Designing a minibinder against the flagellar secretion chaperone FliS from Clostridia

Target sequence: MADVNPYQAYLQNTVMMANHKELPALLYDGVLKFLGRAQKAIEAGEVPAAHEALIRAQEIINHLHATLDRNYEISADLAAIYEYCLRRLAEANLKKDAAIVAEVAELIKDLASTWRQAMARVGTNGAASGGS

Starting binder: QRLLLRLLSEDGDGFGEILQKLYPKPGDEETDRLAARVAEDFARDEDDEESQRLARALAEYVPASRRERRRRERRRRQ

Computed backbone of the complex, before any changes:
Amino acid sequence: MADVNPYQAYLQNTVMMANHKELPALLYDGVLKFLGRAQKAIEAGEVPAAHEALIRAQEIINHLHATLDRNYEISADLAAIYEYCLRRLAEANLKKDAAIVAEVAELIKDLASTWRQAMARVGTNGAASGGS
Amino acid sequence: QRLLLRLLSEDGDGFGEILQKLYPKPGDEETDRLAARVAEDFARDEDDEESQRLARALAEYVPASRRERRRRERRRRQ
Repeated sequence: MADVNPYQAYLQNTVMMANHKELPALLYDGVLKFLGRAQKAIEAGEVPAAHEALIRAQEIINHLHATLDRNYEISADLAAIYEYCLRRLAEANLKKDAAIVAEVAELIKDLASTWRQAMARVGTNGAASGGS
Repeated sequence: QRLLLRLLSEDGDGFGEILQKLYPKPGDEETDRLAARVAEDFARDEDDEESQRLARALAEYVPASRRERRRRERRRRQ
């Protein structure tokens, strides 16, 4: 009385790997959402709300930084980007400067787009590279 | 900006594989907690269909990740 056939196990494993591949881009979207709240709060003079939104954004970036596998050369580039964003957001929070928040939002948007483009090539082709 | 251009210029076959390895596998408790908090936030944008779709994706990730962790723990104890 079969229970889970091999096809169902294959599909569940494939979905799990796809979600893992997309998780960083979803987290980048979360950062952008919190940065948008921070911009609105700064413009409205709502200092506690701006502080909380910026802290939430920094928590996500810090997690991405802390879980980054440092064995790859590109990891140094990503770590530098995360470190820069964290420093800039700390300054934006201190000065309540929406222009700095917008600067960081553009960087995160570019990361999210780059990540999604790279993952789409892998996910679309399965085992094959993106090719030419 | 230069760092992003460097990432884009390394868009060979290995780039996607390296990106897949940059983050921990499913089952990480801190990642699950973070994902759940972000999903709750996206769910509050009831008028934004894209936020609702993203909230569902994050919400589905968390239970699957937790089930896999518990499954691994049970197998290790047996």

All structures and binding outcomes here are computed predictions, not measurements.

Trial 1. I18W is predicted to leave binding about the same, so the starting design remains the parent. In the binder's second helix, Ile18 rests against target Tyr72. Tryptophan keeps that contact and also reaches Ile74, but the extra hydrophobic surface brings no clear benefit.

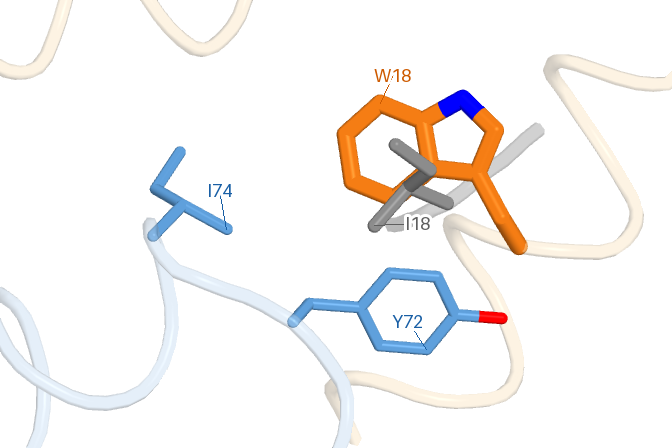
I18W beside target Tyr72 and Ile74, with the old side chain gray, the new one orange and target residues blue. In every panel, a dashed line is a polar contact in that particular model; the discussion ignores those that don't recur across predictions.

Trial 2. L34F is predicted to stabilize the complex and becomes the parent. Leu34, in the binder's third helix, lies against target Ile60 and His63, and phenylalanine adds Leu27. The larger ring probably fills this mostly nonpolar patch better. The gain comes despite the loss of binder Arg6's salt bridge to target Asp77.

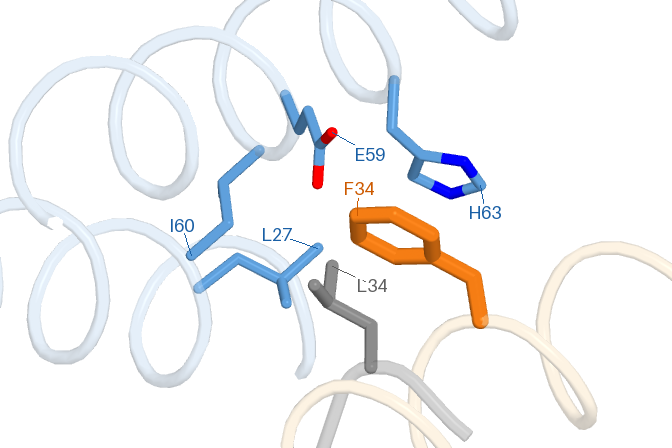
L34F with target Leu27, Glu59, Ile60 and His63.

Trial 3. G16A/Y23Q/D41Q/R44E is predicted to improve binding, and all four substitutions carry forward. In a binder loop, Tyr23 gives up broad contacts, including target Trp115 and a hydrogen bond to Tyr82, while glutamine bonds to the backbone of target Lys21. Binder Gln41 trades a salt bridge with target Arg56 for packing against Arg56 and Phe34. Binder position 16 still only grazes the target, and 44 has no lasting contact. These changes do not obviously explain the gain, and no one substitution can be credited.

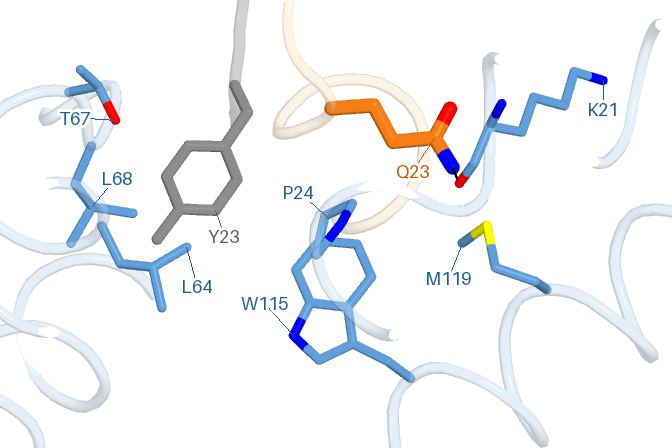
Y23Q with target Lys21, Pro24, Leu64, Thr67, Leu68, Trp115 and Met119.

Trial 4. D13L/Q20V/F42W is predicted to weaken binding greatly and is dropped. Binder Leu13 meets target Arg121, and position 20 shifts from target Val122 to Met119. At binder position 42, tryptophan keeps target Gly30 and Phe34 but exchanges Lys33 and Arg37 for Ile60. The bulkier ring may displace its neighbors, since binder Val38 loses Ile60 and Glu50 loses its salt bridge to Lys33, though the other substitutions could contribute.

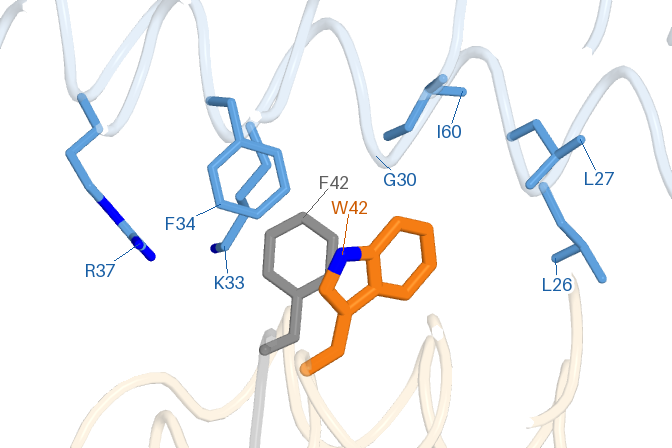
F42W with target Leu26, Leu27, Gly30, Lys33, Phe34, Arg37 and Ile60.

Trial 5. With L5Q/F42L, the design is less likely to bind, by the model, and the parent stands. Binder position 5 has no lasting target contact either way. Leu42 keeps target Lys33 and Phe34 but loses Gly30, and holds Arg37 through a backbone hydrogen bond instead of packing. Leucine may cover the hollow at Gly30 less well, but its effect is not separated from that of L5Q.

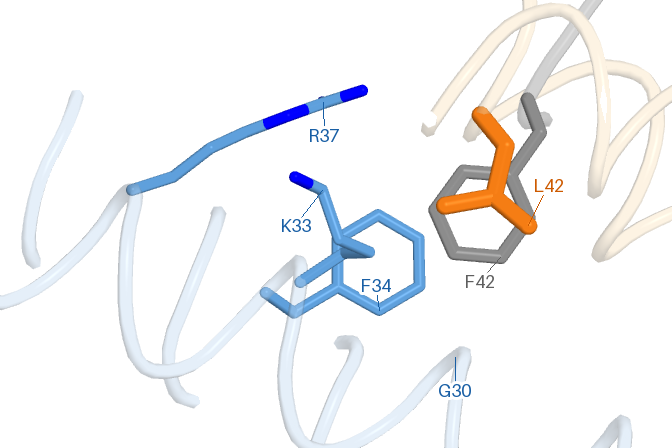
F42L with target Gly30, Lys33, Phe34 and Arg37.

Trial 6. L3M/P26A/F34V/L58A is predicted to destabilize the complex severely and is discarded. The model cannot place this binder reliably, so its new contacts are unknown. In the parent, Leu3 and Pro26 have little or no target contact, whereas Phe34 covers target Leu27, Ile60 and His63, and Leu58 meets Leu26. Shrinking both hydrophobic side chains is a plausible cause.

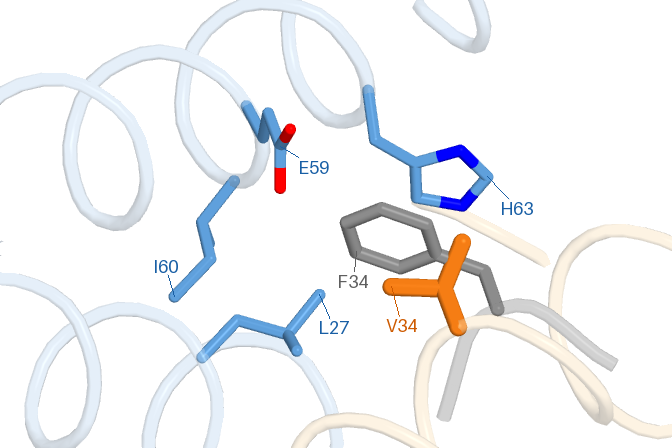
F34V with target Leu27, Glu59, Ile60 and His63.

Trial 7. L5Q alone is predicted to impair binding, leaving the parent unchanged. Neither side chain at this first-helix position engages the target steadily, and the distant loss of binder Arg67's contact with target Met16 offers no clear explanation. Leucine may support the binder's own fold. The result also means that F42L need not account for the decline in trial 5.

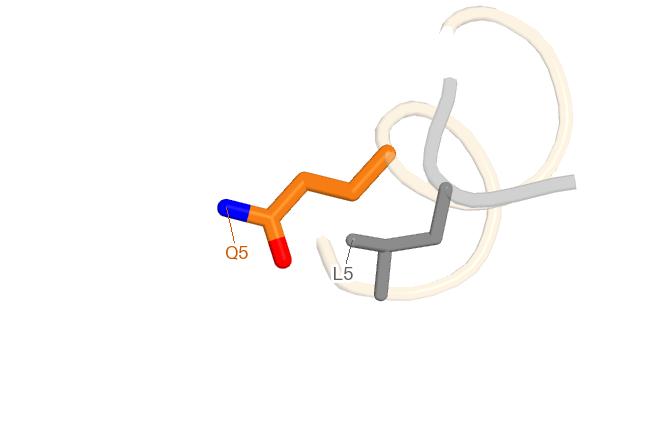
L5Q, with no target residue close enough to be drawn.

Trial 8. Q20L makes little difference to predicted binding and is not retained. Binder Gln20 touches target Val122, while leucine also spreads over Trp115, Ala118 and Met119. That nonpolar surface suits leucine chemically, but losses elsewhere may offset it: binder Phe15 leaves target Thr114, and Gln23 loses its hydrogen bond to the target Lys21 backbone.

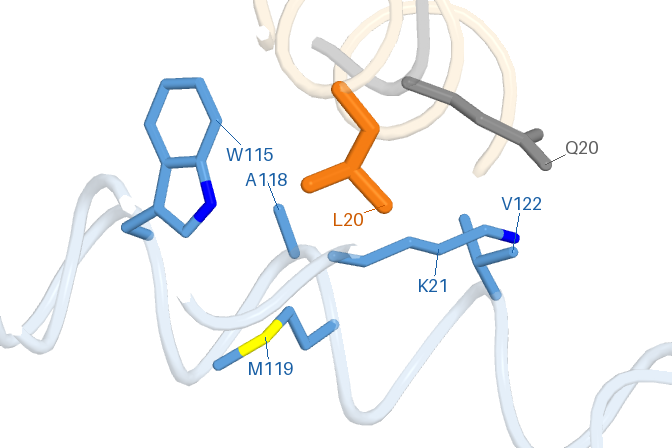
Q20L with target Lys21, Trp115, Ala118, Met119 and Val122.

Trial 9. T31Y is predicted to impair binding sharply, and the parent is kept. Thr31, in the binder's third helix, only brushes target Leu23 and His63. With tyrosine, the model finds no dependable binding arrangement. The space beside threonine is probably too tight for an aromatic ring.

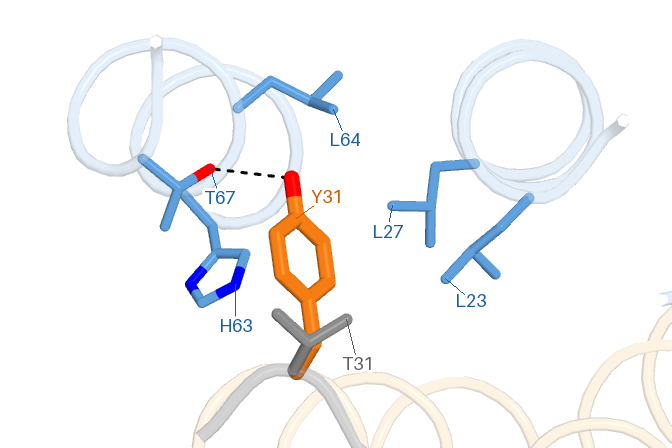
T31Y with target Leu23, Leu27, His63, Leu64 and Thr67.

Trial 10. R6W/L54A/A57I/R67Q is far less likely to bind, by the model, and is set aside. In the parent, Arg6 has no stable target partner. Along the binder's fourth helix, Leu54 meets target Asp29 and Lys33, Ala57 meets Leu26, and Arg67 meets Met16. The variant's placement is too uncertain to read contacts from. Removing bulk at 54 while adding a branched side chain at 57 may spoil the helix's fit.

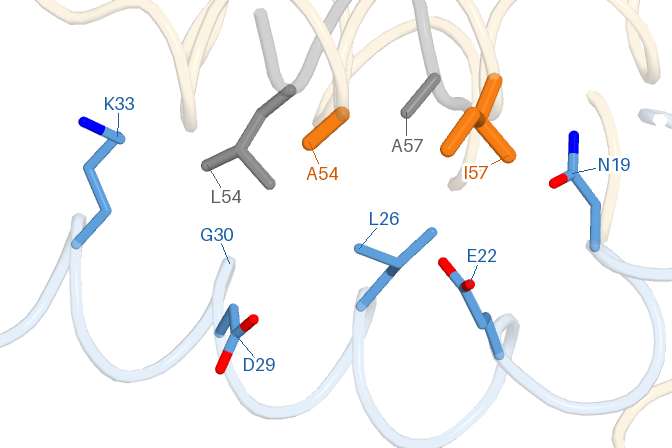
A57I and L54A with target Asn19, Glu22, Leu26, Asp29, Gly30 and Lys33.

Trial 11. R2G/Q23A/F34L/Q41D is predicted to leave the complex about as stable, so the parent stays. Binder position 2 remains without a steady partner, and Ala23 trades target Lys21 for Pro24. Binder Leu34 touches the same residues as phenylalanine, including target Leu27, while Asp41 forms salt bridges with target Arg37 and Arg56. Gains such as these charge pairs may balance the smaller side chain at 34.

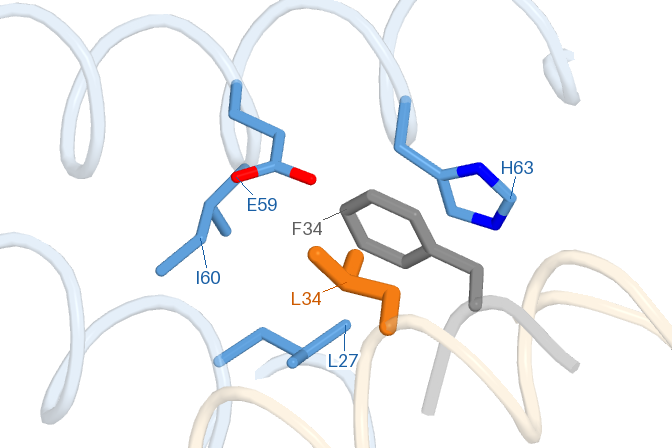
F34L with target Leu27, Glu59, Ile60 and His63.

Trial 12. E50D/A64P is predicted to destabilize the complex greatly and is not kept. Binder Asp50 preserves the salt bridge to target Lys33. Ala64 lightly touches target Met16, Asn19 and His20, whereas proline makes no lasting contact. Proline lacks a backbone amide hydrogen and may distort the fourth helix, which would fit binder Arg67 and Glu68 losing target Met16 and His20.

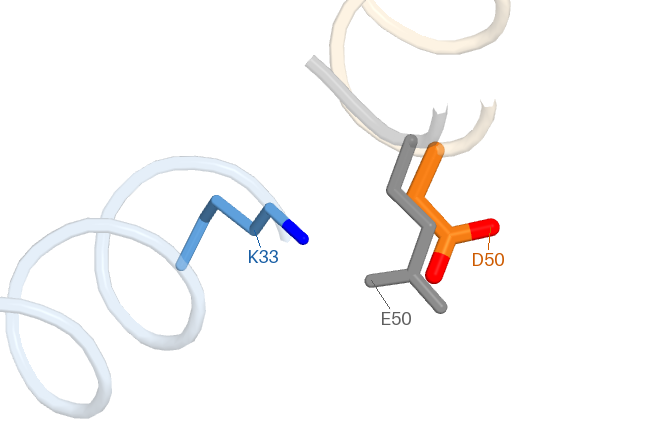
E50D with target Lys33.

Trial 13. R6N/F15W/E60Q/Y61N is predicted to weaken binding substantially, and the parent holds. Binder positions 6 and 60 stay marginal to the interface. At binder position 15, tryptophan leaves target Ile74 and Thr114 for Gln117, Ala118 and Arg121. At 61, asparagine exchanges target His20 and Leu23 for Asn19 and Leu26. Losing either aromatic residue's original hydrophobic fit could contribute.

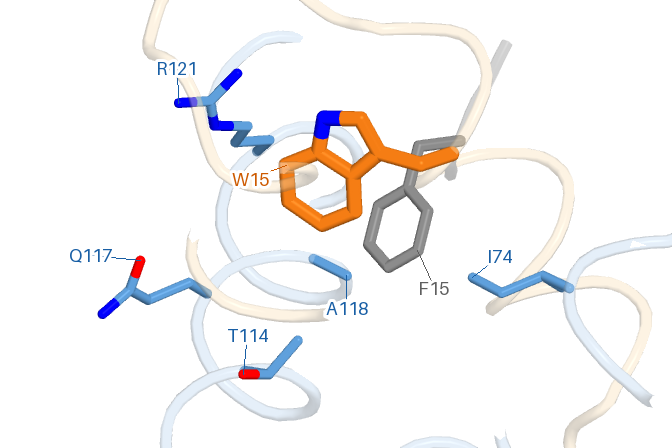
F15W with target Ile74, Thr114, Gln117, Ala118 and Arg121.

Trial 14. K21F/F34L is predicted to impair binding and is dropped. Binder Phe21 lies against target Tyr72 just as lysine does, and Leu34 retains target Leu27, Ile60 and His63. Elsewhere, binder Ser51 loses its hydrogen bond to target Arg37. A poorer fit of leucine at 34 would agree with trial 2, although K21F is not tested alone.

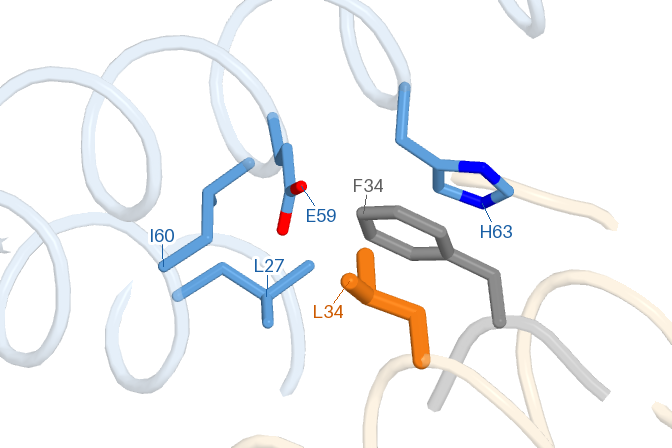
F34L with target Leu27, Glu59, Ile60 and His63.

Trial 15. L4M/Q20L/Q23A is predicted to strengthen binding and becomes the parent. Binder Leu4 only skims target Thr114, while methionine settles against it and Ile81. Binder Leu20 extends from target Val122 to Lys21, Trp115, Ala118 and Met119. Ala23 gives up the hydrogen bond to target Lys21 but nestles among His20, Lys21, Pro24 and Trp115. Since Q20L alone changes little, the gain presumably needs L4M, Q23A or the combination.

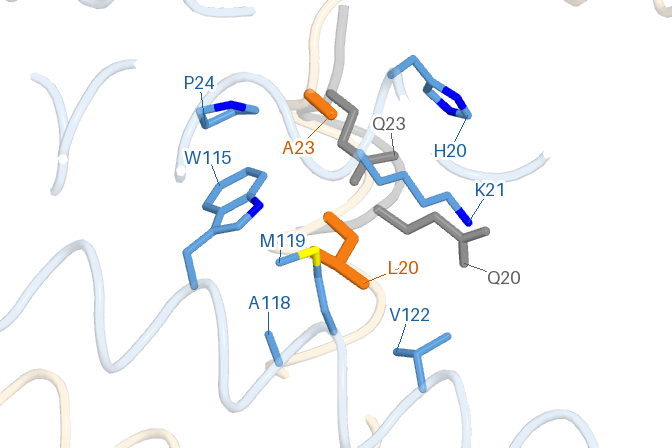
Q23A and Q20L with target His20, Lys21, Pro24, Trp115, Ala118, Met119 and Val122.

Trial 16. R2G/A35V is predicted to stabilize the complex further, and both substitutions are kept. Binder position 2 has no steady contact before or after. Ala35 scarcely reaches target Leu23, whereas valine presses against it, plausibly closing a small hydrophobic gap. Binder Leu7 also gains target Ala118 and Arg121, so an indirect effect of nearby R2G remains possible.

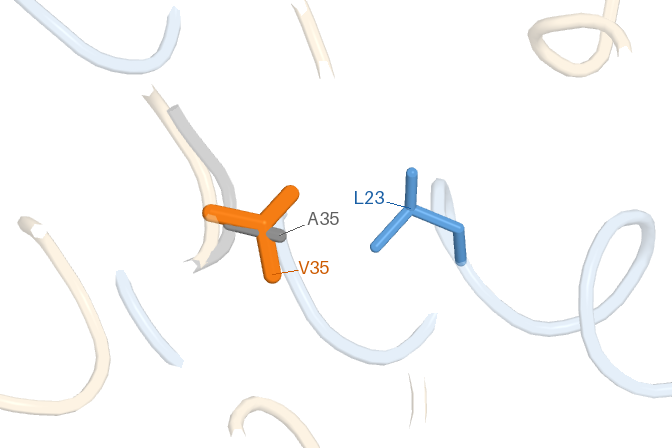
A35V with target Leu23.

The best design comes from trial 16 and carries R2G/L4M/G16A/Q20L/Y23A/L34F/A35V/D41Q/R44E. It is predicted to bind far better than the starting design, with a confidently modelled interface.

Final binder: QGLMLRLLSEDGDGFAEILLKLAPKPGDEETDRFVARVAEQFAEDEDDEESQRLARALAEYVPASRRERRRRERRRRQ

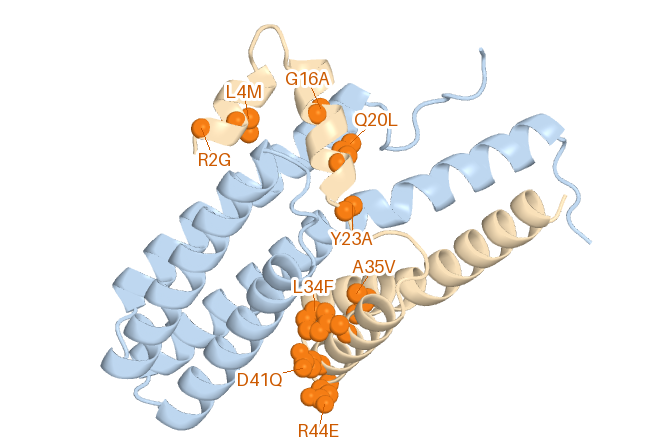
The final complex, with the target pale blue, the binder pale orange and side chains that differ from the start as orange spheres.

The predictions favor hydrophobic side chains sized to their sites. Binder Phe34, against target Ile60 and His63, is the only gain traced to a single substitution. The best design also places Val35 on target Leu23, Phe42 over Gly30 and Phe34, Ala57 and Leu58 on Leu26, and Tyr61 on His20 and Leu23. Binder Met4, Leu7, Phe15, Leu19 and Leu20 cover target Ile74 and the helix from Thr114 to Val122, with a small Ala23 beside target Pro24. At the edges, acidic binder residues Asp13, Asp45 and Glu50 pair with target Arg121, Arg37 and Lys33, respectively.

The predictions disfavor tyrosine at binder position 31 and glutamine at 5, even though the latter lies off the interface. Evidence from combined substitutions also argues against tryptophan at 15 or 42, proline at 64, and smaller side chains at 34, 54, 58 or 61. Added contact alone, as with I18W or Q20L, need not improve predicted binding.